# Redesigning a nanobody against a bacterial GIY-YIG nuclease family protein

The target is a bacterial GIY-YIG nuclease family protein: MYYVYILQSKKNQSLYIGYTTDIEKRLTEHNSGKSQATRPFRPYELIYYEAFVNMKDAKSREEYLKSGWGRRTINKMLKNYFL

The starting nanobody, numbered sequentially like the target, is: QVQLQESGGGLVQPGGSLRLSCAASGSSFSDYLLGWYRQPPGKQREWVATITAYGKTRYADSVKGRFAISRDNAKNTVYLQMNDLKPEDTAVYYCNANYFGDSSWGQGTQVTVSS

Here is the predicted structure of the unmutated complex.
């Protein structure tokens, strides 16, 4: 399975969107400081993920979620979490 | 993309108050995570407060209970109300609009807390 996931910083509430084949391992890498992009505002919490059987579909979804339209989508689909 | 401009900084005595404003231009202001950061003299920029698109707030421990972040989406403006100011709050204050990897920063406004 190919996963597209969303993390939120427990410090400053910032979001991180990524792609992986192993969510548990990748979340551990983020919170241990292995990614420069997430290092300053650790710890991060997994708040959403989607699973795909096809890698290209997962990568296309990741690209969309990182866009301005993706921002609107995330705010709407996780509205109750962000309230 | 959004462009940000801070205002409301100045010189204030310990125990005083200031209200910072940050005006945004561009689209999609209401969808952003908005925040205030500060850079004290000789130190790295540090997080102060954030507010989500739906109004959920978080604060750094050093300002909790003294500072309040708010947003007015109709005016495309984010505010920082700063009460009970201390010399340690002296810094350049920056407004931030953030979505995944993509951050917009203002030019900053100086706040000086001194007797």
């Amino acid at each position: 399975m190919y996963y597209v996931y969303i993390l939120q910083s427990k410090k400053n509430q910032s979001l991180y969107i990524g792609y992986t084949t192993d969510i548990e391992k990748r979340l551990t890498e983020h919170n241990s400081g292995k990614s420069q992009a997430t290092r300053p505002f650790r710890p991060y919490e997994l708040i959403y993920y989607e699973a795909f059987v096809n890698m290209k579909d997962a990568k296309s979804r990741e690209e969309y979620l990182k866009s301005g339209w993706g921002r609107r989508t995330i705010n709407k689909m996780l509205k109750n979490y962000f309230l | 993309q959004v462009q940000l401009q801070e205002s409301g900084g100045g010189l204030v005595q310990p125990g005083g108050s200031l209200r910072l404003s940050c005006a945004a231009s561009g689209s999609s202001f209401s969808d952003y995570l908005l925040g205030w950061y500060r850079q004290p003299p000789g130190k790295q920029r540090e997080w102060v407060a954030t507010i989500t698109a739906y109004g959920k707030t978080r604060y750094a421990d050093s300002v909790k209970g003294r500072f309040a972040i708010s947003r007015d989406n109709a005016k495309n403006t984010v505010y920082l109300q700063m009460n009970d100011l201390k010399p340690e709050d002296t810094a350049v204050y920056y407004c931030n609009a953030n979505y995944f990897g993509d951050s917009s920063w203002g030019q900053g406004t100086q706040v000086t807390v001194s007797s």

All structures here are computed rather than measured, and every statement about binding is a prediction drawn from a modelled interface.

## Arg58→Asn and Phe100→Ala

In the starting nanobody, our initial reference, CDR2 residue Arg58 hydrogen-bonds to the backbone of target Lys10 and rests against Gln13. In CDR3, Phe100 lies against target Tyr16, Ile17 and Lys66.

The variant's affinity probably rises above the reference's, and both changes carry forward. Asn58 bonds to the target backbone at both Lys10 and Lys11, while Ala100 keeps only Ile17. A short amide may suit this loop, although neither change is tested alone.

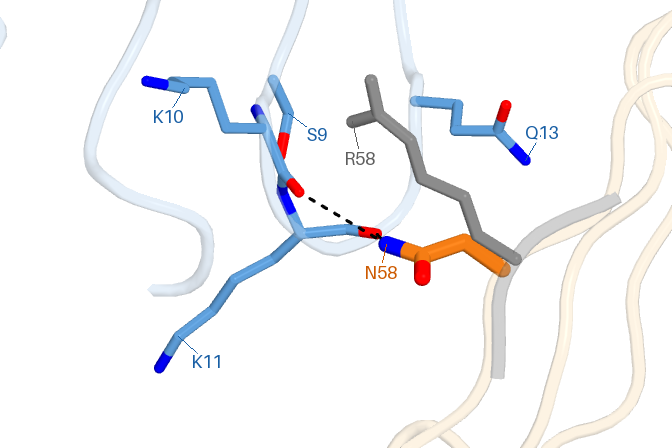
Arg58→Asn beside target Lys10, Lys11 and Gln13, with the old side chain gray, the new one orange and target residues blue. In every panel, a dashed line is a polar contact in that particular model; the discussion ignores those that don't recur across predictions.

## Tyr32→Phe, Thr50→Asn and Thr52→Pro

Tyr32 in CDR1 hydrogen-bonds to target Arg71. In CDR2, Thr50 bonds to target Asn12 and Gln13, and Thr52 touches Gln13.

This variant is predicted to be a far worse binder than the reference. The model cannot place it reliably. Lost hydroxyl groups or a backbone constrained by proline could be responsible.

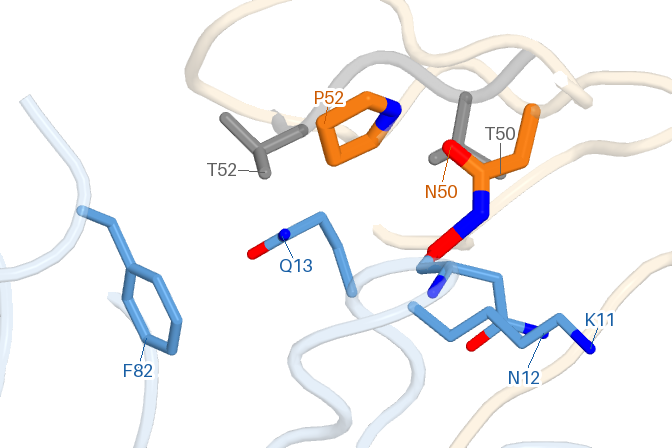
Thr50→Asn and Thr52→Pro near target Asn12, Gln13 and Phe82.

## Thr52→Asn

Binder Thr52 leans against target Gln13 without hydrogen-bonding to it.

All told, the variant is expected to bind more strongly, and it becomes the reference. Asn52 bonds to the backbone of target Phe82, probably because its amide reaches slightly farther than threonine's hydroxyl.

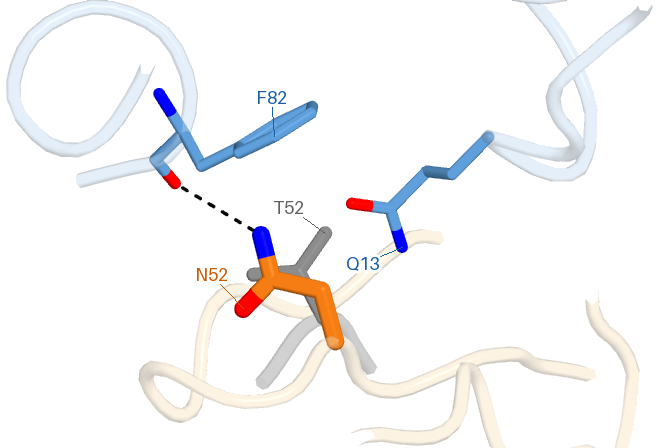
Thr52→Asn with target Gln13 and Phe82.

## Tyr32→Phe, Leu33→Ile and Tyr99→Leu

Binder Tyr32 bonds to target Arg71, and Leu33 contacts target Gln13 and Ser14. CDR3's Tyr99 lies against target Ile17, Lys66 and Arg71 and bonds to the Leu65 backbone.

Affinity probably sinks far below the reference's. Phe32 and Leu99 only graze target Arg71, Ile33 shifts to Leu15, and binder Thr50 loses its bonds to Gln13. Neither tyrosine replacement can donate a side-chain hydrogen bond, which may contribute.

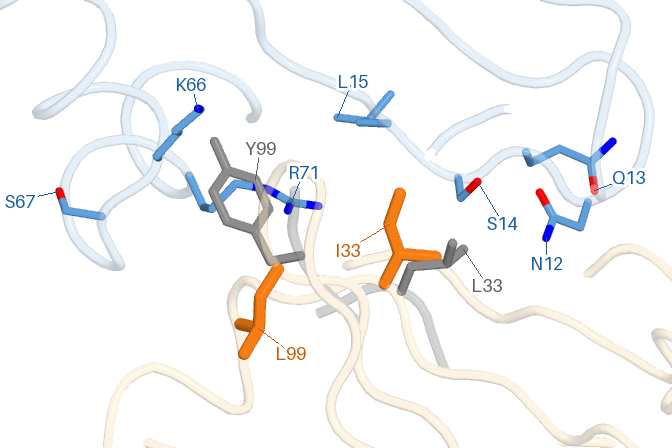
Tyr99→Leu and Leu33→Ile near target Gln13, Leu15, Lys66 and Arg71.

## Asn52→Tyr

The binder's Asn52 hydrogen-bonds to the backbone of target Phe82.

The variant is modelled as a much worse binder than the reference. No dependable placement emerges. Since threonine and asparagine both fit here, the ring is probably too bulky.

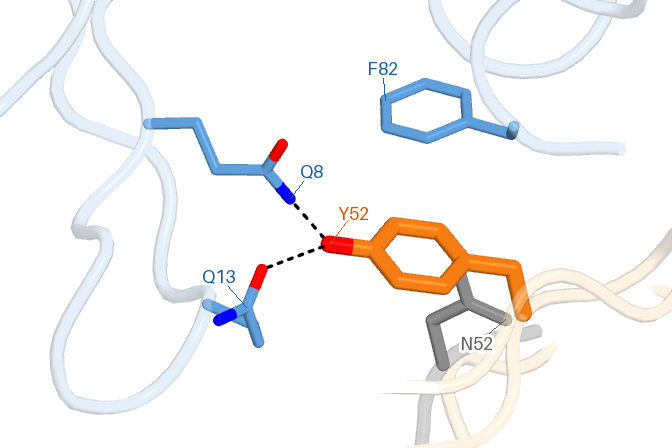
Asn52→Tyr near target Gln8, Gln13 and Phe82.

## Thr50→Leu and Tyr54→Trp

Binder Thr50 bonds to target Asn12 and Gln13. Tyr54, also in CDR2, bonds to the backbone of target Asn75 and nestles against Lys79, Phe82 and Leu83.

Overall, the variant is predicted to bind far more weakly. Its position on the target is uncertain. Leucine brings a nonpolar side chain into a polar site, but this pair alone cannot tell us which change matters.

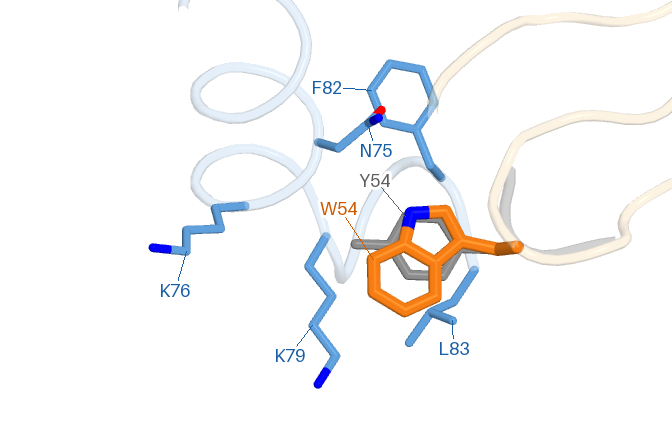
Tyr54→Trp beside target Asn75, Lys79, Phe82 and Leu83.

## Asn58→Thr and Asn98→Ser

Binder Asn58 bonds to the backbone of target Lys10 and Lys11, while CDR3's Asn98 just brushes target Ser14.

Affinity probably stays level with the reference, which is kept. Thr58 and Asn52 now bond to target Gln13, Ser98 makes no lasting contact, and framework residue Tyr37 loses target Asn12 and Phe41. The gains may offset the losses.

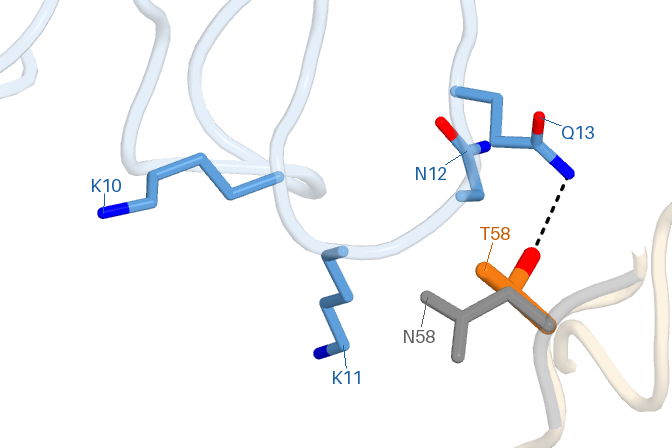
Asn58→Thr with target Lys10, Lys11, Asn12 and Gln13.

## Lys56→Thr and Asn58→Asp

In CDR2, Lys56 bonds through its backbone to target Gln13, and Asn58 bonds to the target backbone at Lys10 and Lys11.

We expect a far worse binder than the reference. The model finds no convincing arrangement. Aspartate cannot donate hydrogen bonds as asparagine does and may repel backbone carbonyls, though Thr56 could also be responsible.

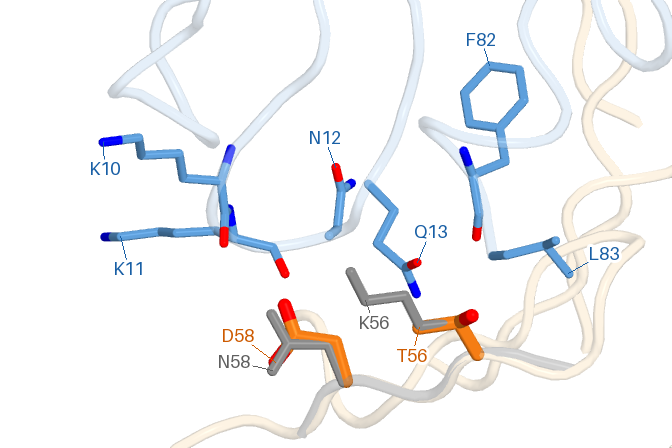
Asn58→Asp and Lys56→Thr, laid onto the reference's pose, near target Lys10, Lys11 and Gln13.

## Thr50→Arg and Gly101→Leu

Binder Thr50 sits against target Asn12 and bonds to Gln13. Gly101 in CDR3 lightly touches target Leu15.

On balance, predicted binding is much weaker. The complex cannot be modelled with confidence. Arginine may crowd threonine's snug site, and replacing glycine may restrict CDR3.

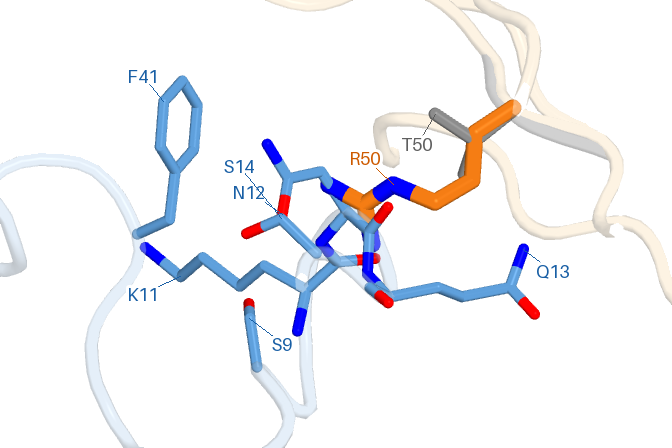
Thr50→Arg, laid onto the reference's pose, near target Asn12, Gln13 and Phe41.

## Tyr54→Ser

Binder Tyr54 covers target Lys79, Phe82 and Leu83 and bonds to the Asn75 backbone.

The variant's affinity probably falls far below the reference's. Ser54 has no stable contact, and binder Asp31 loses its salt bridge to target Arg72 and its bond to Asn75. A hydroxyl seems insufficient without the ring that positions it and covers the nonpolar surface.

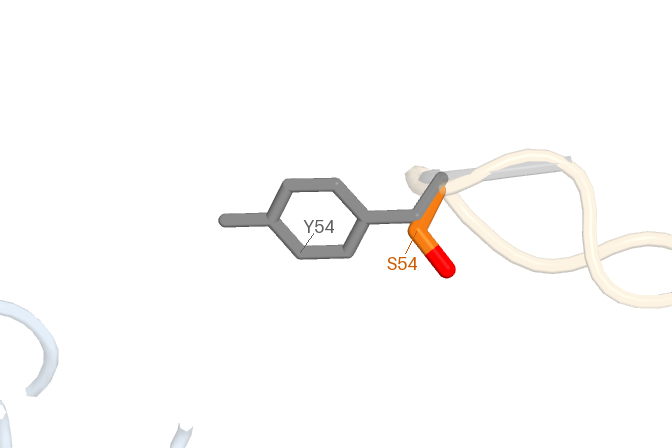
Tyr54→Ser, with the old binder laid onto the new pose and no target residue close enough to draw.

## Ile51→Asn, Asn58→Tyr and Tyr99→Ser

CDR2's Ile51 skims target Gln13, and Asn58 bonds to the backbone of target Lys10 and Lys11. Binder Tyr99 spans target Ile17, Leu65, Lys66 and Arg71.

This is predicted to be a far poorer binder than the reference. Asn51 makes no persistent contact, Tyr58 only leans on target Gln13, and Ser99 keeps only target Arg71, now with a hydrogen bond. Lost backbone bonds and reduced coverage plausibly contribute.

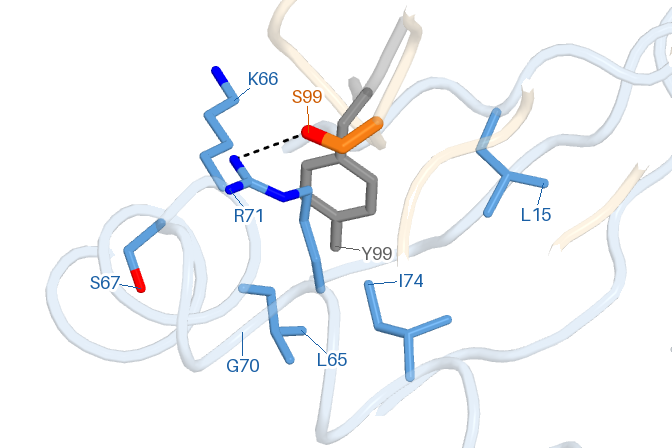
Tyr99→Ser near target Leu65, Lys66, Arg71 and Ile74.

## Tyr32→Ala, Tyr54→Leu and Asn58→Lys

Binder Tyr32 bonds to target Arg71, Tyr54 to the Asn75 backbone, and Asn58 to the Lys10 and Lys11 backbone.

Taken together, the changes are expected to weaken binding greatly. Ala32 loses contact, Leu54 retains target Lys79, Phe82 and Leu83 but not Asn75, and Lys58 misses target Lys11. Every changed position gives up hydrogen bonding, so the cost may be shared.

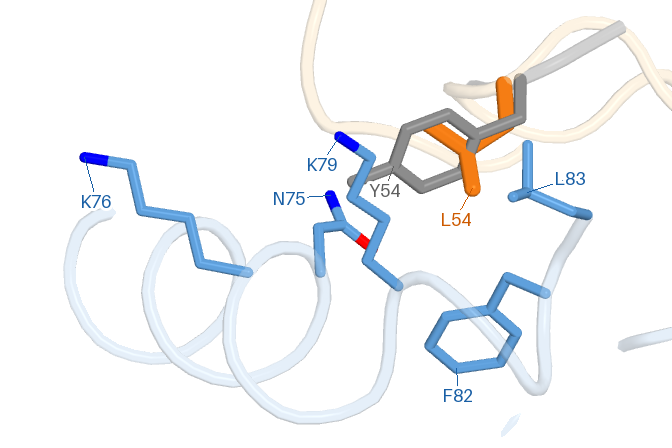
Tyr54→Leu with target Asn75, Lys79, Phe82 and Leu83.

## Leu33→Ser, Thr50→Ser and Ala100→Arg

Binder Leu33 contacts target Gln13 and Ser14, Thr50 bonds to target Asn12 and Gln13, and Ala100 touches target Ile17.

Affinity probably drops well below the reference's. No reliable complex is found. The serines remove nonpolar surface, and arginine adds positive charge to an interface already rich in it; either could hurt.

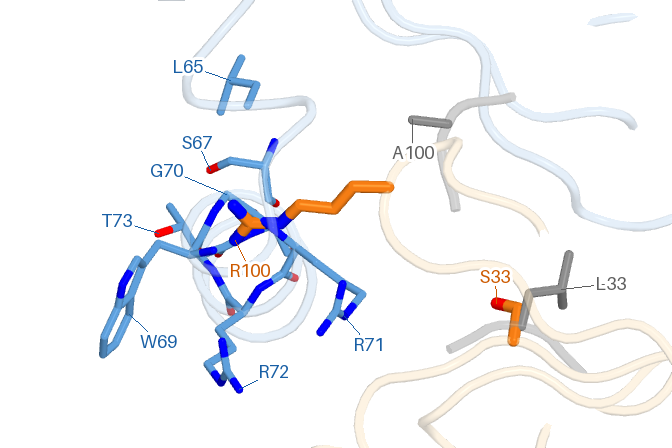
Ala100→Arg and Leu33→Ser, laid onto the reference's pose, with target Leu65, Arg71 and Ile74.

## Tyr54→Leu and Asn58→Ser

Both old binder residues bond to the target's backbone, Tyr54 at Asn75 and Asn58 at Lys10 and Lys11.

The variant is modelled as a worse binder than the reference. Leu54 again misses target Asn75, Ser58 bonds to target Gln13 instead, and binder Tyr37 loses its contacts. New bonds to Gln13, including one from binder Asn52, apparently do not make up the difference.

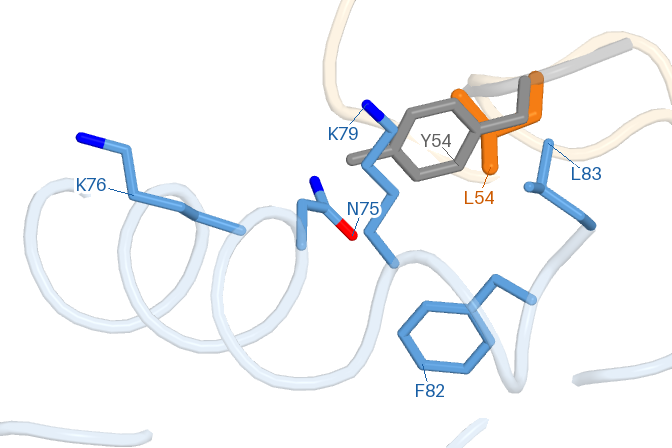
Tyr54→Leu near target Asn75, Lys79, Phe82 and Leu83.

## Tyr54→Met and Tyr99→Ile

Binder Tyr54 and Tyr99 each combine broad ring contact with a bond to the target's backbone, at Asn75 and Leu65 respectively.

All told, the variant is predicted to bind far more weakly. Met54 touches the same target residues as tyrosine but makes no hydrogen bond. Ile99 makes only glancing contacts, and binder Tyr32 loses target Arg71. Nonpolar bulk alone seems inadequate at one or both positions.

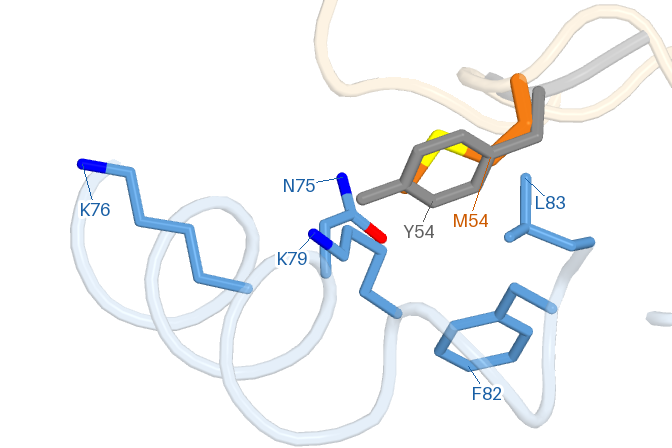
Tyr54→Met beside target Asn75, Lys79, Phe82 and Leu83.

## Asp31→Lys, Asn52→Leu and Ala53→Leu

CDR1's Asp31 forms a salt bridge with target Arg72 and contacts Arg71 and Asn75. In CDR2, Asn52 bonds to target Phe82, and Ala53 brushes target Asn75.

The variant's affinity probably sinks far below the reference's. Its placement is unresolved. Lysine may be repelled by the target's arginines, while the leucines remove a polar group and may crowd CDR2.

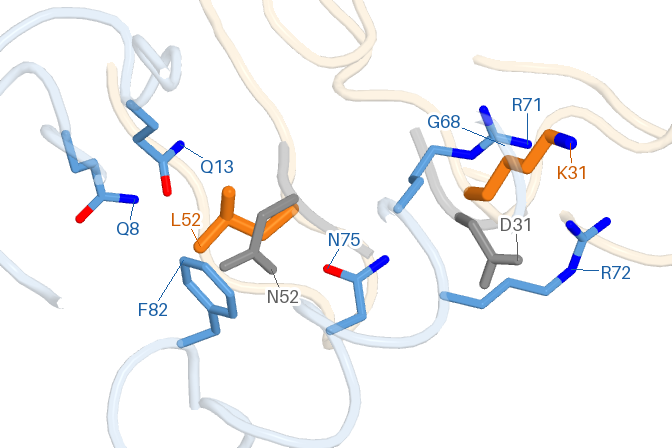
Asp31→Lys and Asn52→Leu, laid onto the reference's pose, near target Arg71, Arg72 and Phe82.

## Tyr54→Trp

Binder Tyr54 bonds to the backbone of target Asn75 and lies against Lys79, Phe82 and Leu83.

The variant is predicted to be about as good a binder as the reference, which stays. Trp54 preserves all these contacts, presumably because it too is an aromatic hydrogen-bond donor. This points to Thr50→Leu as the likely problem in their earlier pairing.

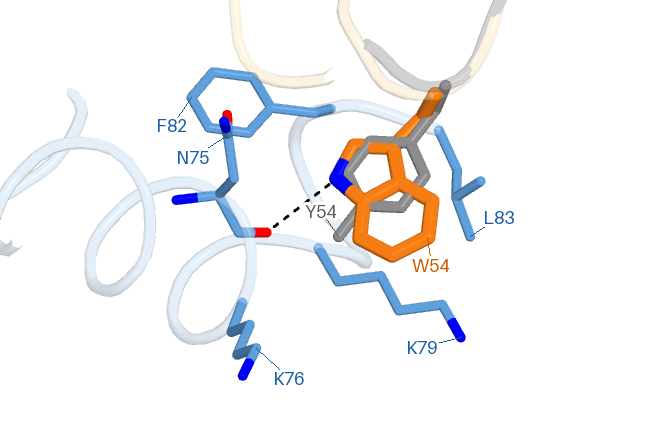
Tyr54→Trp with target Asn75, Lys79, Phe82 and Leu83.

## Tyr54→Leu

Binder Tyr54's contacts with target Asn75, Lys79, Phe82 and Leu83 are now probed with leucine alone.

Overall, we expect much weaker binding. Leu54 loses target Asn75, and binder Thr50, Lys56 and Asn58 each lose hydrogen bonding, despite gains in CDR3. The aromatic donor may help seat all of CDR2. The contacts do not clearly explain why the loss is smaller when Ser58 is present.

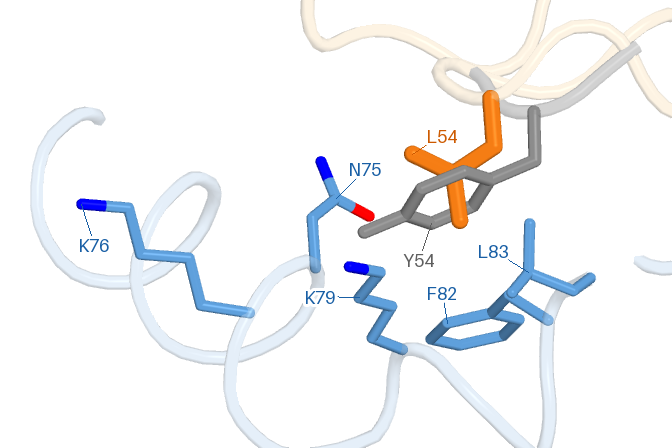
Tyr54→Leu beside target Asn75, Lys79, Phe82 and Leu83.

## Asp31→Thr, Tyr99→Trp and Gly101→Gln

Binder Asp31 pairs with target Arg72, Tyr99 contacts target Ile17, Leu65, Lys66 and Arg71, and Gly101 grazes target Leu15.

Affinity probably rises above the reference's, and all three changes are kept. Trp99 retains the bond to target Leu65 and adds Leu15 and Ile74. Gln101 meets target Tyr16 and bonds to the Ile17 backbone. Thr31 gives up the salt bridge but bonds to target Arg71, while binder Ser28 bonds to Arg72. Wider coverage and new hydrogen bonds probably help, though no change is isolated.

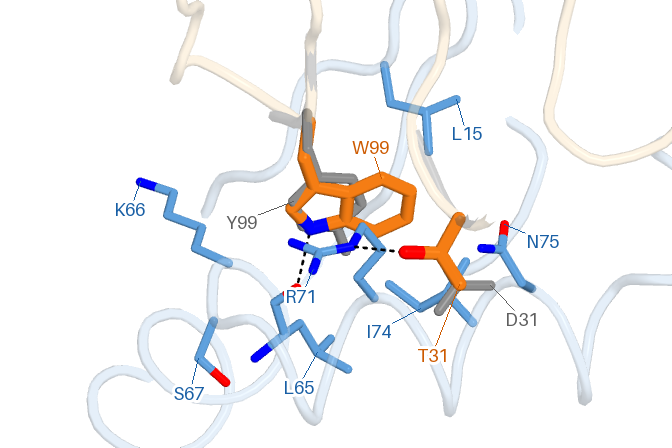
Tyr99→Trp and Asp31→Thr with target Leu15, Leu65, Arg71, Ile74 and Asn75.

## The resulting design

The best design carries Asp31→Thr, Thr52→Asn, Arg58→Asn, Tyr99→Trp, Phe100→Ala and Gly101→Gln. It has a confidently modelled interface and is predicted to bind far better than the start.

Its sequence is: QVQLQESGGGLVQPGGSLRLSCAASGSSFSTYLLGWYRQPPGKQREWVATINAYGKTNYADSVKGRFAISRDNAKNTVYLQMNDLKPEDTAVYYCNANWAQDSSWGQGTQVTVSS

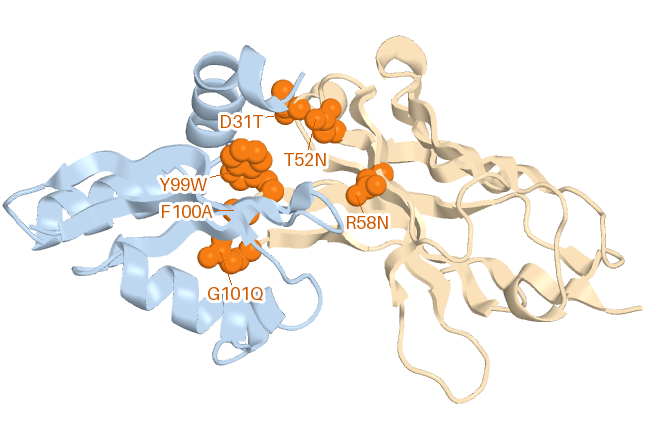
The final complex, with the target pale blue, the binder pale orange and side chains that differ from the start as orange spheres.

## What this target wants from a binder

The predictions favor large aromatic hydrogen-bond donors at binder positions 54 and 99. Tyrosine or tryptophan at 54 covers target Lys79, Phe82 and Leu83 while bonding to the Asn75 backbone; leucine and serine each fare much worse. Tryptophan at 99 plays a similar role around target Leu65 and Ile74, supported by binder Ala100 and Gln101 along the Tyr16–Ile17 strand.

Elsewhere in CDR2, they favor compact, neutral, polar side chains: Thr50 for target Asn12 and Gln13, Asn52 for the Phe82 backbone, and Asn58 for the Lys10–Lys11 backbone. Binder Leu33 and framework residues Tyr37 and Trp47 complete this side of the interface. In CDR1, the hydroxyl-bearing Ser28, Thr31 and Tyr32 engage target Arg71 and Arg72, and a salt bridge appears dispensable.

The predictions argue against a bulky ring at binder position 52 and against small or purely aliphatic residues at 54. They also discourage replacing Thr50 or Tyr32, losing the ring at 99, or putting lysine at 31, although that evidence comes only from combined changes.